# Mutating a nanobody against HslJ

The target was the heat shock protein HslJ from Taibaiella, and the binder was a nanobody (VHH). Every structure and every effect on binding described here was computed by a predictive model, and none was measured.

Target sequence: MRYLLVLSLFALASCSATRQTGKSADTAAKASLKGTVWTLSRIPGTEMEKTRKPVTILLSDTSARYGGYGGCNGYGGDYVLNGDSLKLGEVLATMMACKPGSHTENNFFKALRETNMYQISGDKLLLKNGNTTLAELTRSKKD

Starting design: DVQLVESGGGLVQPGGSLRLSCAASESLDNLILVAWYRQGPGEQRELVAVIFLMGVTNYADSVKGRFTISRDNAKNMVYLLMSNLRPEDTAVYYCNRNFKPPWGQGTQVTVSS

Computed backbone of the complex, before any changes:
């Protein structure tokens, strides 16, 4: 009743995986799609008139709801998110008349309805249909 | 299915104020929007005010500057504060979700001397 002490040398060469942090820039935490207020920056192929308040979208991180300010009306809907696939469904909005000649709200709501994908790069959100960018948004600044 | 119940109606003199309440059976985060409508005698139901999930509000021109819609997420309540009331504000007031039926019982507001 004596077992030899078997020294199992598990020589695992563990490389220290040190997280590299950039020295020159704020550590750009990638914005999360959900829970971030996004401000509309551009709708490709259109000109955007100035609005009284920024045009915005927030995807709730506590429910599958989204909403914001579209340029003259408030709006919202349901979303489905699976990886990079994003469907924003029907846009519910008030139907108050916008200023004559304004187009941004309608163009933005069209972009929302046609969205099937998204991409985030730093502070920018792209709403997309396949490889086509429908709207560009930027993380909203505090005040 | 979220249930909405109106309360707080009553008789008030012209120029007076009244606060209506809309109690939700679940978290307001489960709603895209809550809207207040009203229907006067012999009239069609009309939209008065809306509050969306992000707190964005819209008002009918007839009440803009006099009525304020607000929400209290902790209490699952939406309010309509009505100020400077006029006889033409007399109606049954309804709160509703997503602009669609069903409609509740409503709460009567009467503005009269």
């Amino acid at each position: 009743m004596r077992y030899l002490l078997v020294l199992s040398l598990f020589a695992l060469a563990s490389c220290s995986a040190t997280r590299q942090t950039g020295k020159s820039a704020d550590t750009a935490a990638k914005a999360s799609l959900k829970g971030t207020v996004w401000t509309l920056s551009r709708i490709p192929g259109t000109e955007m008139e100035k609005t009284r308040k920024p045009v915005t979208i927030l995807l709730s991180d506590t429910s599958a709801r989204y909403g914001g300010y579209g340029g003259c009306n408030g709006y919202g809907g349901d979303y489905v998110l699976n990886g990079d696939s994003l469907k924003l469904g029907e846009v519910l909005a008030t139907m108050m008349a916008c200023k004559p000649g304004s187009h941004t709200e309608n163009n933005f709501f069209k972009a929302l309805r046609e969205t099937n994908m998204y991409q985030i790069s730093g502070d920018k959100l792209l709403l997309k249909n396949g490889n086509t960018t429908l709207a560009e948004l930027t993380r909203s600044k505090k005040d | 299915d979220v249930q909405l119940v109106e309360s707080g109606g009553g008789l008030v003199q012209p120029g007076g104020s009244l606060r209506l309440s809309c109690a939700a059976s679940e978290s307001l985060d489960n709603l895209i929007l809550v809207a207040w409508y009203r229907q006067g005698p012999g009239e069609q139901r009309e939209l008065v005010a809306v509050i969306f999930l992000m707190g964005v509000t819209n008002y009918a021109d007839s009440v803009k500057g006099r009525f304020t819609i607000s929400r209290d997420n902790a209490k699952n309540m939406v309010y309509l504060l009505m100020s400077n009331l006029r006889p033409e504000d007399t109606a049954v007031y309804y709160c509703n979700r997503n602009f669609k039926p069903p409609w509740g019982q409503g709460t009567q507001v009467t503005v009269s001397s």

Residues are numbered sequentially along each chain, without an antibody numbering scheme.

The starting design lay across glycine-rich target strands and their adjoining loops. In CDR1, Asp29 hydrogen-bonded to target Thr62 and Ser63, Asn30 made a backbone hydrogen bond to Arg65, and Ile32 rested on Gly76, Gly77 and Leu92. CDR2 stretched from target Arg65, met by Leu53, across Gly74 and Tyr75, covered by Phe52, to Thr94 and Met96, reached by Asn58. In CDR3, Asn98 and Phe99 leaned on the target loop from Leu92 to Thr94.

Each candidate was made from and compared with the parent, the best design at that point.

## Candidate 1

p.Asn30Arg + p.Asn58Gln was expected to leave affinity intact. In CDR1, Arg30 kept the backbone hydrogen bond to target Arg65, which needs no particular side chain. In CDR2, the longer Gln58 still bonded to target Thr94 but exchanged the backbone of Gly74 for that of Cys72. The parent was retained.

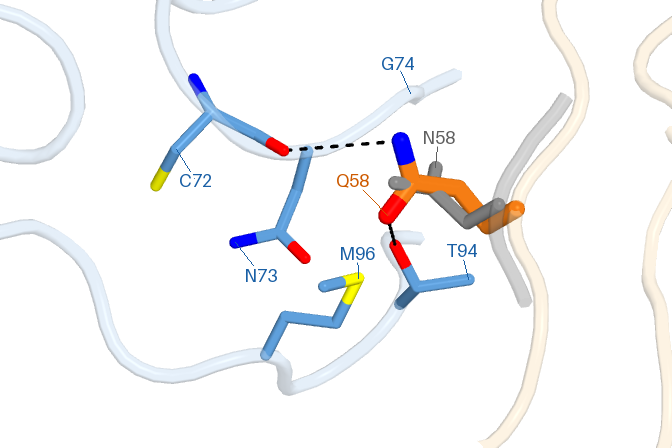
Close-up of p.Asn58Gln near target Cys72, Gly74 and Thr94, with the old side chain gray, the new one orange and target residues blue. These views use one predicted model apiece and draw its polar contacts as dashes; the description keeps to bonds found in a majority of the models.

## Candidate 2

With p.Ile32Phe + p.Asn58His, predicted binding suffered badly, and the model could not place the binder reliably. Ile32 had fitted against target Gly76, Gly77 and Leu92, and Asn58 had bonded to Gly74 and Thr94. Either new ring might have crowded its site. Both mutations were dropped.

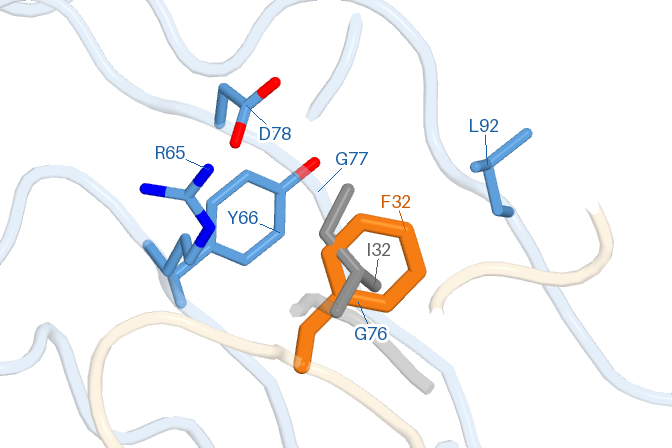
Close-up of p.Ile32Phe with target Gly76, Gly77 and Leu92.

## Candidate 3

p.Asn58Tyr + p.Tyr59Asp yielded a binder predicted to match the parent, which stayed. Tyr58 gave up the asparagine's hydrogen bonds and simply lay against target Thr94, suggesting that those bonds were replaceable. Its CDR2 neighbour Tyr59 had only grazed target Met96, so Asp59 lost little by making no lasting contact.

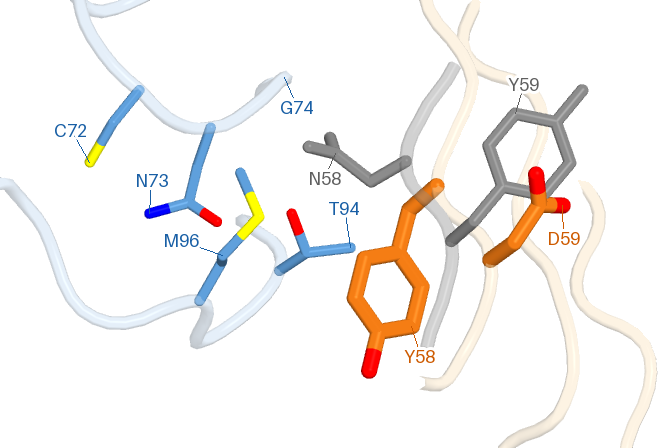
Close-up of p.Asn58Tyr + p.Tyr59Asp with target Gly74, Thr94 and Met96.

## Candidate 4

For p.Leu53Phe, the model expected binding to rise. In CDR2, leucine had met only target Arg65, whereas phenylalanine spread over Ser60, Arg65, Tyr66 and Gly67. Glycine leaves a strand's backbone exposed, and a flat ring probably covered this surface better than a branched chain. Binder Phe52 gained target Gly76 and left Ala93, while binder Met54 left target Val37 and Leu58. This candidate became the parent.

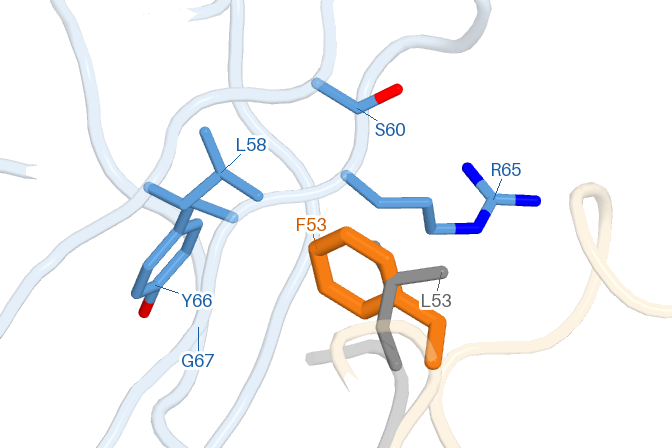
Close-up of p.Leu53Phe with target Ser60, Arg65, Tyr66 and Gly67.

## Candidate 5

With p.Phe52Ile, the modelled complex seemed far more loosely bound. The CDR2 ring had spanned target Gly74, Tyr75, Gly76 and Thr94, but isoleucine reached only Gly67 and Tyr75. Binder Asn58 also lost its bond to Gly74 and its packing against Thr94. Hydrophobicity alone was apparently insufficient, and Phe52 was kept.

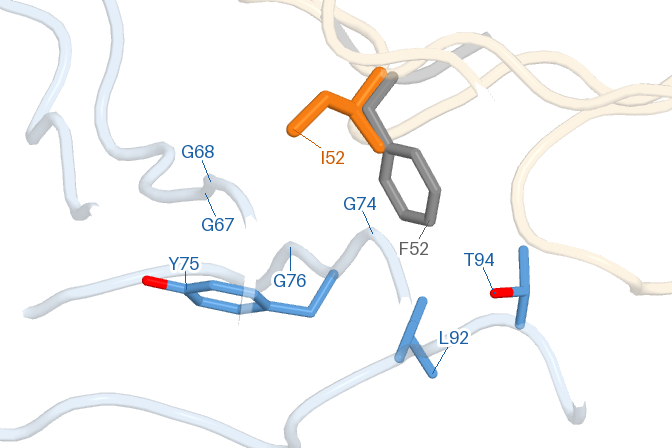
Close-up of p.Phe52Ile with target Gly67, Gly74, Tyr75 and Thr94.

## Candidate 6

p.Ile32Leu + p.Leu33Ile was expected to lower affinity sharply. Leu32 stayed on target Gly76 and Gly77 but traded Leu92 for Arg65, while Ile33 settled against Leu92, which Leu33 had only brushed. Binder Asp29 lost its backbone bond to target Ser63. These modest shifts did not readily explain so large a loss, though altered branching may have reshaped CDR1. The pair was discarded.

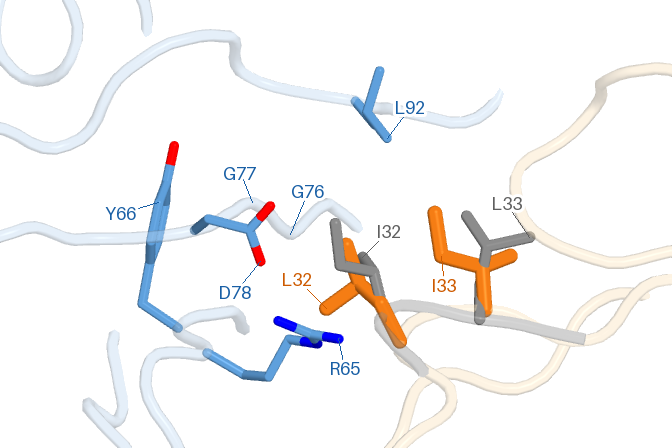
Close-up of p.Ile32Leu + p.Leu33Ile with target Arg65, Gly76, Gly77 and Leu92.

## Candidate 7

On p.Leu33Ser + p.Phe52Arg, computed binding suffered heavily, and no dependable pose emerged. Leu33 had been marginal to the interface, while Phe52 had covered the target strand around Tyr75. A flexible, charged arginine there was the likelier cause, although serine could also have contributed. Neither was kept.

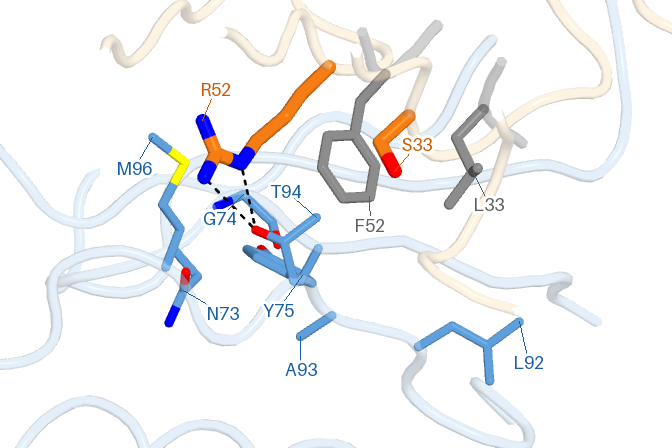
Close-up of p.Leu33Ser + p.Phe52Arg with target Gly74, Tyr75, Leu92 and Thr94.

## Candidate 8

p.Asn30Tyr + p.Asn58Met yielded a tighter binder in the prediction. Tyr30 made the same backbone bond to target Arg65 as asparagine had. Met58 gave up the hydrogen bonds to target Gly74 and Thr94 and the contact with Met96, and lay along Asn73, Gly74 and Thr94. A flexible nonpolar chain may have fitted this surface without the cost of stripping water from an amide. Both mutations entered the new parent, though this candidate alone could not separate their effects.

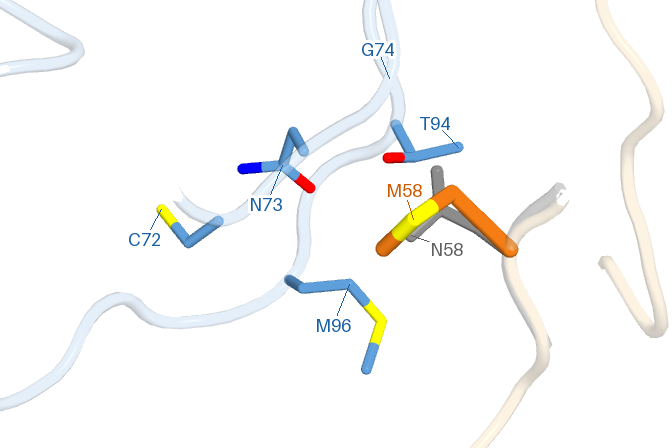
Close-up of p.Asn58Met with target Asn73, Gly74 and Thr94.

## Candidate 9

For p.Asp29Glu, the model expected binding to hold. This CDR1 residue kept its charge, and its backbone hydrogen bond moved from target Ser63 to Arg65, apparently an even exchange. Asp29 remained in the parent.

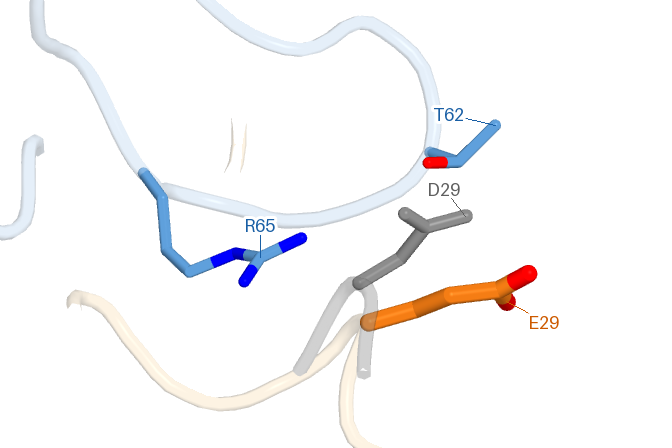
Close-up of p.Asp29Glu with target Thr62 and Arg65.

## Candidate 10

With p.Tyr30Val + p.Leu33Met, the modelled complex seemed just as tightly bound. Val30 lost the backbone bond and only skimmed target Arg65. Met33 gave up leucine's faint contact with target Leu92, and binder Ile32 also came away from Leu92. These contacts seemed dispensable, and the parent stood.

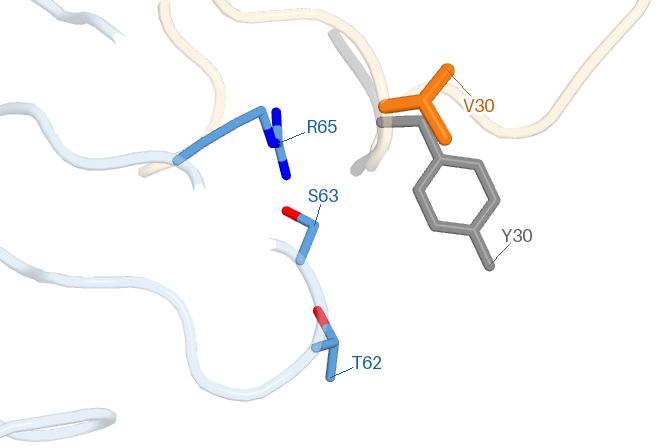
Close-up of p.Tyr30Val with target Thr62, Ser63 and Arg65.

## Candidate 11

p.Phe52Glu was expected to lower affinity severely, and the binder no longer had a well-defined placement. A carboxylate had replaced the ring over target Gly74, Tyr75, Gly76 and Thr94, none of which could balance its charge. Taken with the isoleucine and arginine variants, this suggested a need for a broad, uncharged face. Phe52 stayed.

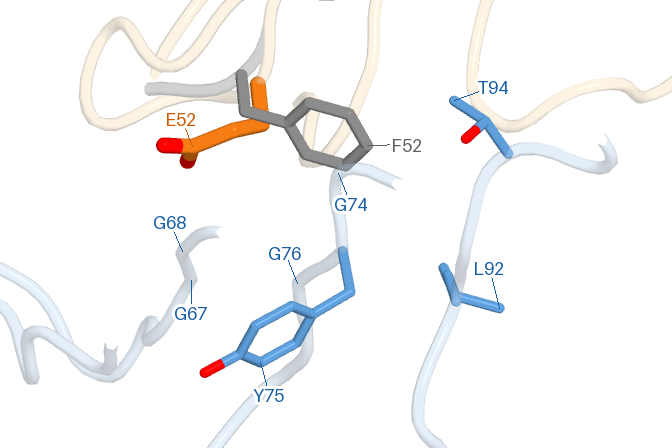
Close-up of p.Phe52Glu with target Gly74, Tyr75, Gly76 and Thr94.

## Candidate 12

With p.Val56Thr + p.Met58Tyr, predicted binding suffered. In CDR2, Val56 had sat on target Gly68, but the more polar threonine made only glancing contact with Gly68 and Gly74. Tyr58 kept target Thr94 and reached Met96 while leaving Asn73 and Gly74. A new salt bridge between binder Lys100 and target Glu90 did not compensate. Either mutation could have been responsible, and both were dropped.

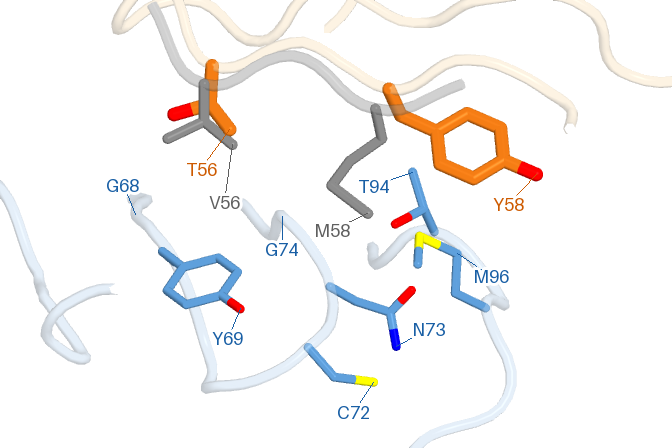
Close-up of p.Val56Thr + p.Met58Tyr with target Gly68, Asn73, Gly74 and Thr94.

## Candidate 13

The reversion p.Tyr30Asn yielded a binder predicted to equal the parent. Asn30 kept only slight contact with target Arg65 in place of the backbone bond, and binder Asp29 lost its bond to Ser63. Since removing tyrosine cost nothing evident, Met58 probably accounted for the gain in candidate 8. The parent kept Tyr30.

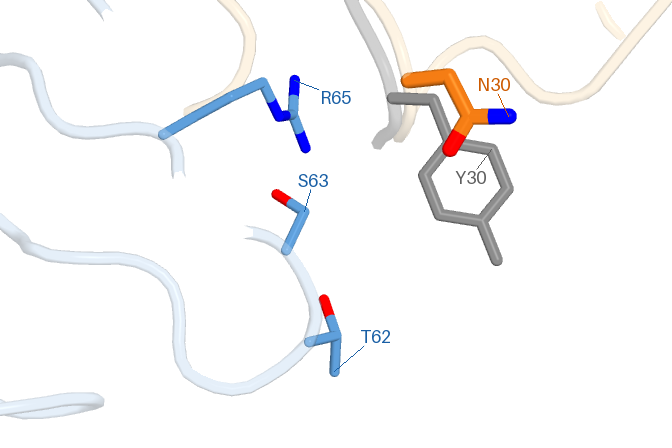
Close-up of p.Tyr30Asn with target Thr62, Ser63 and Arg65.

## Candidate 14

For the reversion p.Phe53Leu, the model expected binding to fall steeply. Leucine held target Arg65 and Tyr66 but uncovered Ser60 and Gly67. Binder Phe52 regained target Ala93, and binder Met54 regained target Val37 and Leu58, without making up the loss. This mirrored candidate 4 and supported the value of the ring, which was retained.

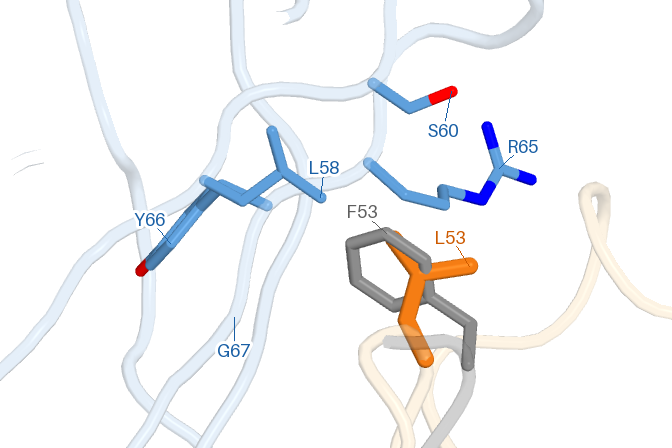
Close-up of p.Phe53Leu with target Ser60, Arg65, Tyr66 and Gly67.

## Candidate 15

With p.Phe53Leu + p.Phe99Ile, the modelled complex seemed much more loosely bound. Leu53 met only target Arg65. In CDR3, Phe99 had rested on target Leu92, Ala93 and Thr94, whereas Ile99 scarcely reached Ala93. Because p.Phe53Leu alone had already caused a large predicted loss, the share due to Ile99 was unclear. The parent was unchanged.

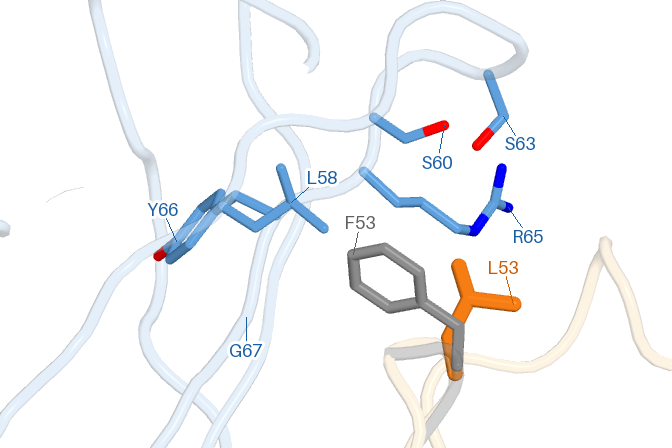
Close-up of p.Phe53Leu with target Ser60, Arg65, Tyr66 and Gly67.

## Candidate 16

p.Phe99Lys was expected to lower affinity greatly. Lysine made no stable contact with the target, giving up the ring's hold on Leu92, Ala93 and Thr94. This largely nonpolar stretch presumably offered little to a charged side chain that prefers water. Phe99 was kept.

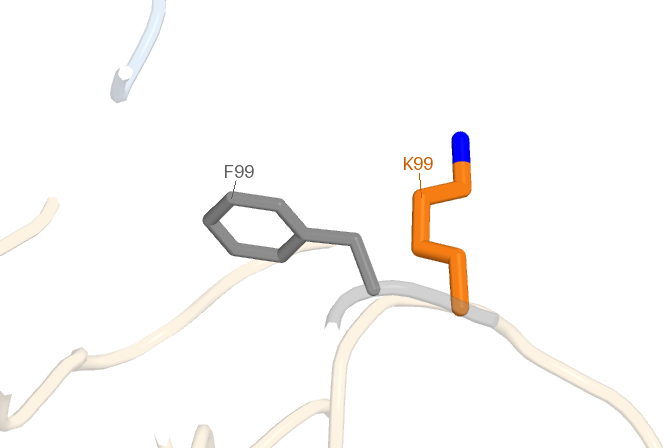
Close-up of p.Phe99Lys, with the old binder laid onto the new pose and no target residue near enough to draw.

## Candidate 17

On p.Asp29Gly + p.Tyr30Trp, computed binding suffered markedly. Both CDR1 positions lost steady contact, including the backbone bonds to target Ser63 and Arg65. Those bonds had also vanished in candidate 13 without penalty, so their loss was an incomplete explanation. Glycine's flexibility or tryptophan's bulk may have disturbed the loop. Neither was adopted.

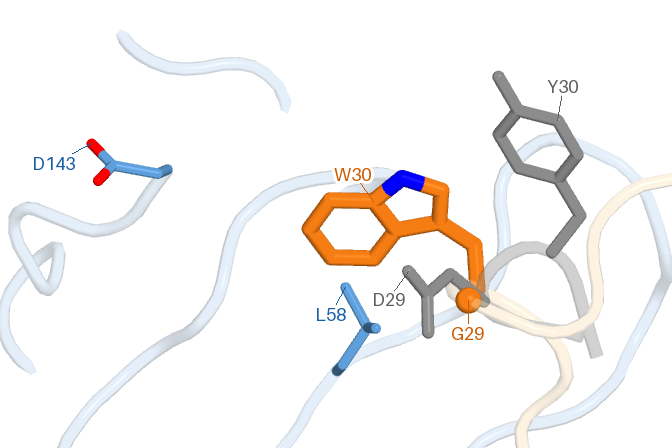
Close-up of p.Asp29Gly + p.Tyr30Trp, with the old binder laid onto the new pose and target Leu58 and Asp143 drawn.

## The best design

Candidate 8 was the best overall, carrying p.Asn30Tyr + p.Leu53Phe + p.Asn58Met. It was predicted to bind far better than the starting design, with a confidently modelled interface.

Final sequence: DVQLVESGGGLVQPGGSLRLSCAASESLDYLILVAWYRQGPGEQRELVAVIFFMGVTMYADSVKGRFTISRDNAKNMVYLLMSNLRPEDTAVYYCNRNFKPPWGQGTQVTVSS

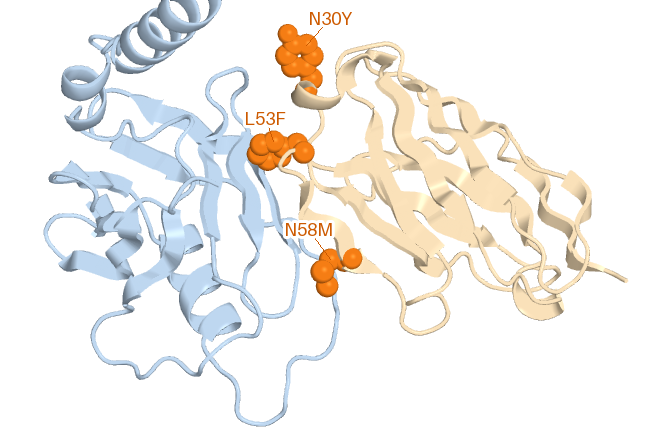
The whole final complex, with the target pale blue, the binder pale orange and side chains that differ from the start as orange spheres.

## What the target wants

The predictions favored broad, uncharged side chains laid over the target's glycine-rich strands and neighbouring loop. Aromatic rings carried the interface: binder Phe52 on target Gly74 to Gly76 and Thr94, Phe53 on Ser60 and Arg65 to Gly67, and Phe99 on Leu92 to Thr94. At binder position 58, flexible, nonpolar methionine along target Asn73, Gly74 and Thr94 appeared preferable to hydrogen-bonding asparagine.

Binder Ile32 and Val56 seemed worth keeping, although they were only ever changed alongside other residues. Position 30 tolerated asparagine, arginine, tyrosine and valine, and position 29 accepted either acidic residue.

The predictions argued against branched aliphatic residues at binder positions 52 and 53, against charge at 52 and 99, and against combining glycine at 29 with tryptophan at 30.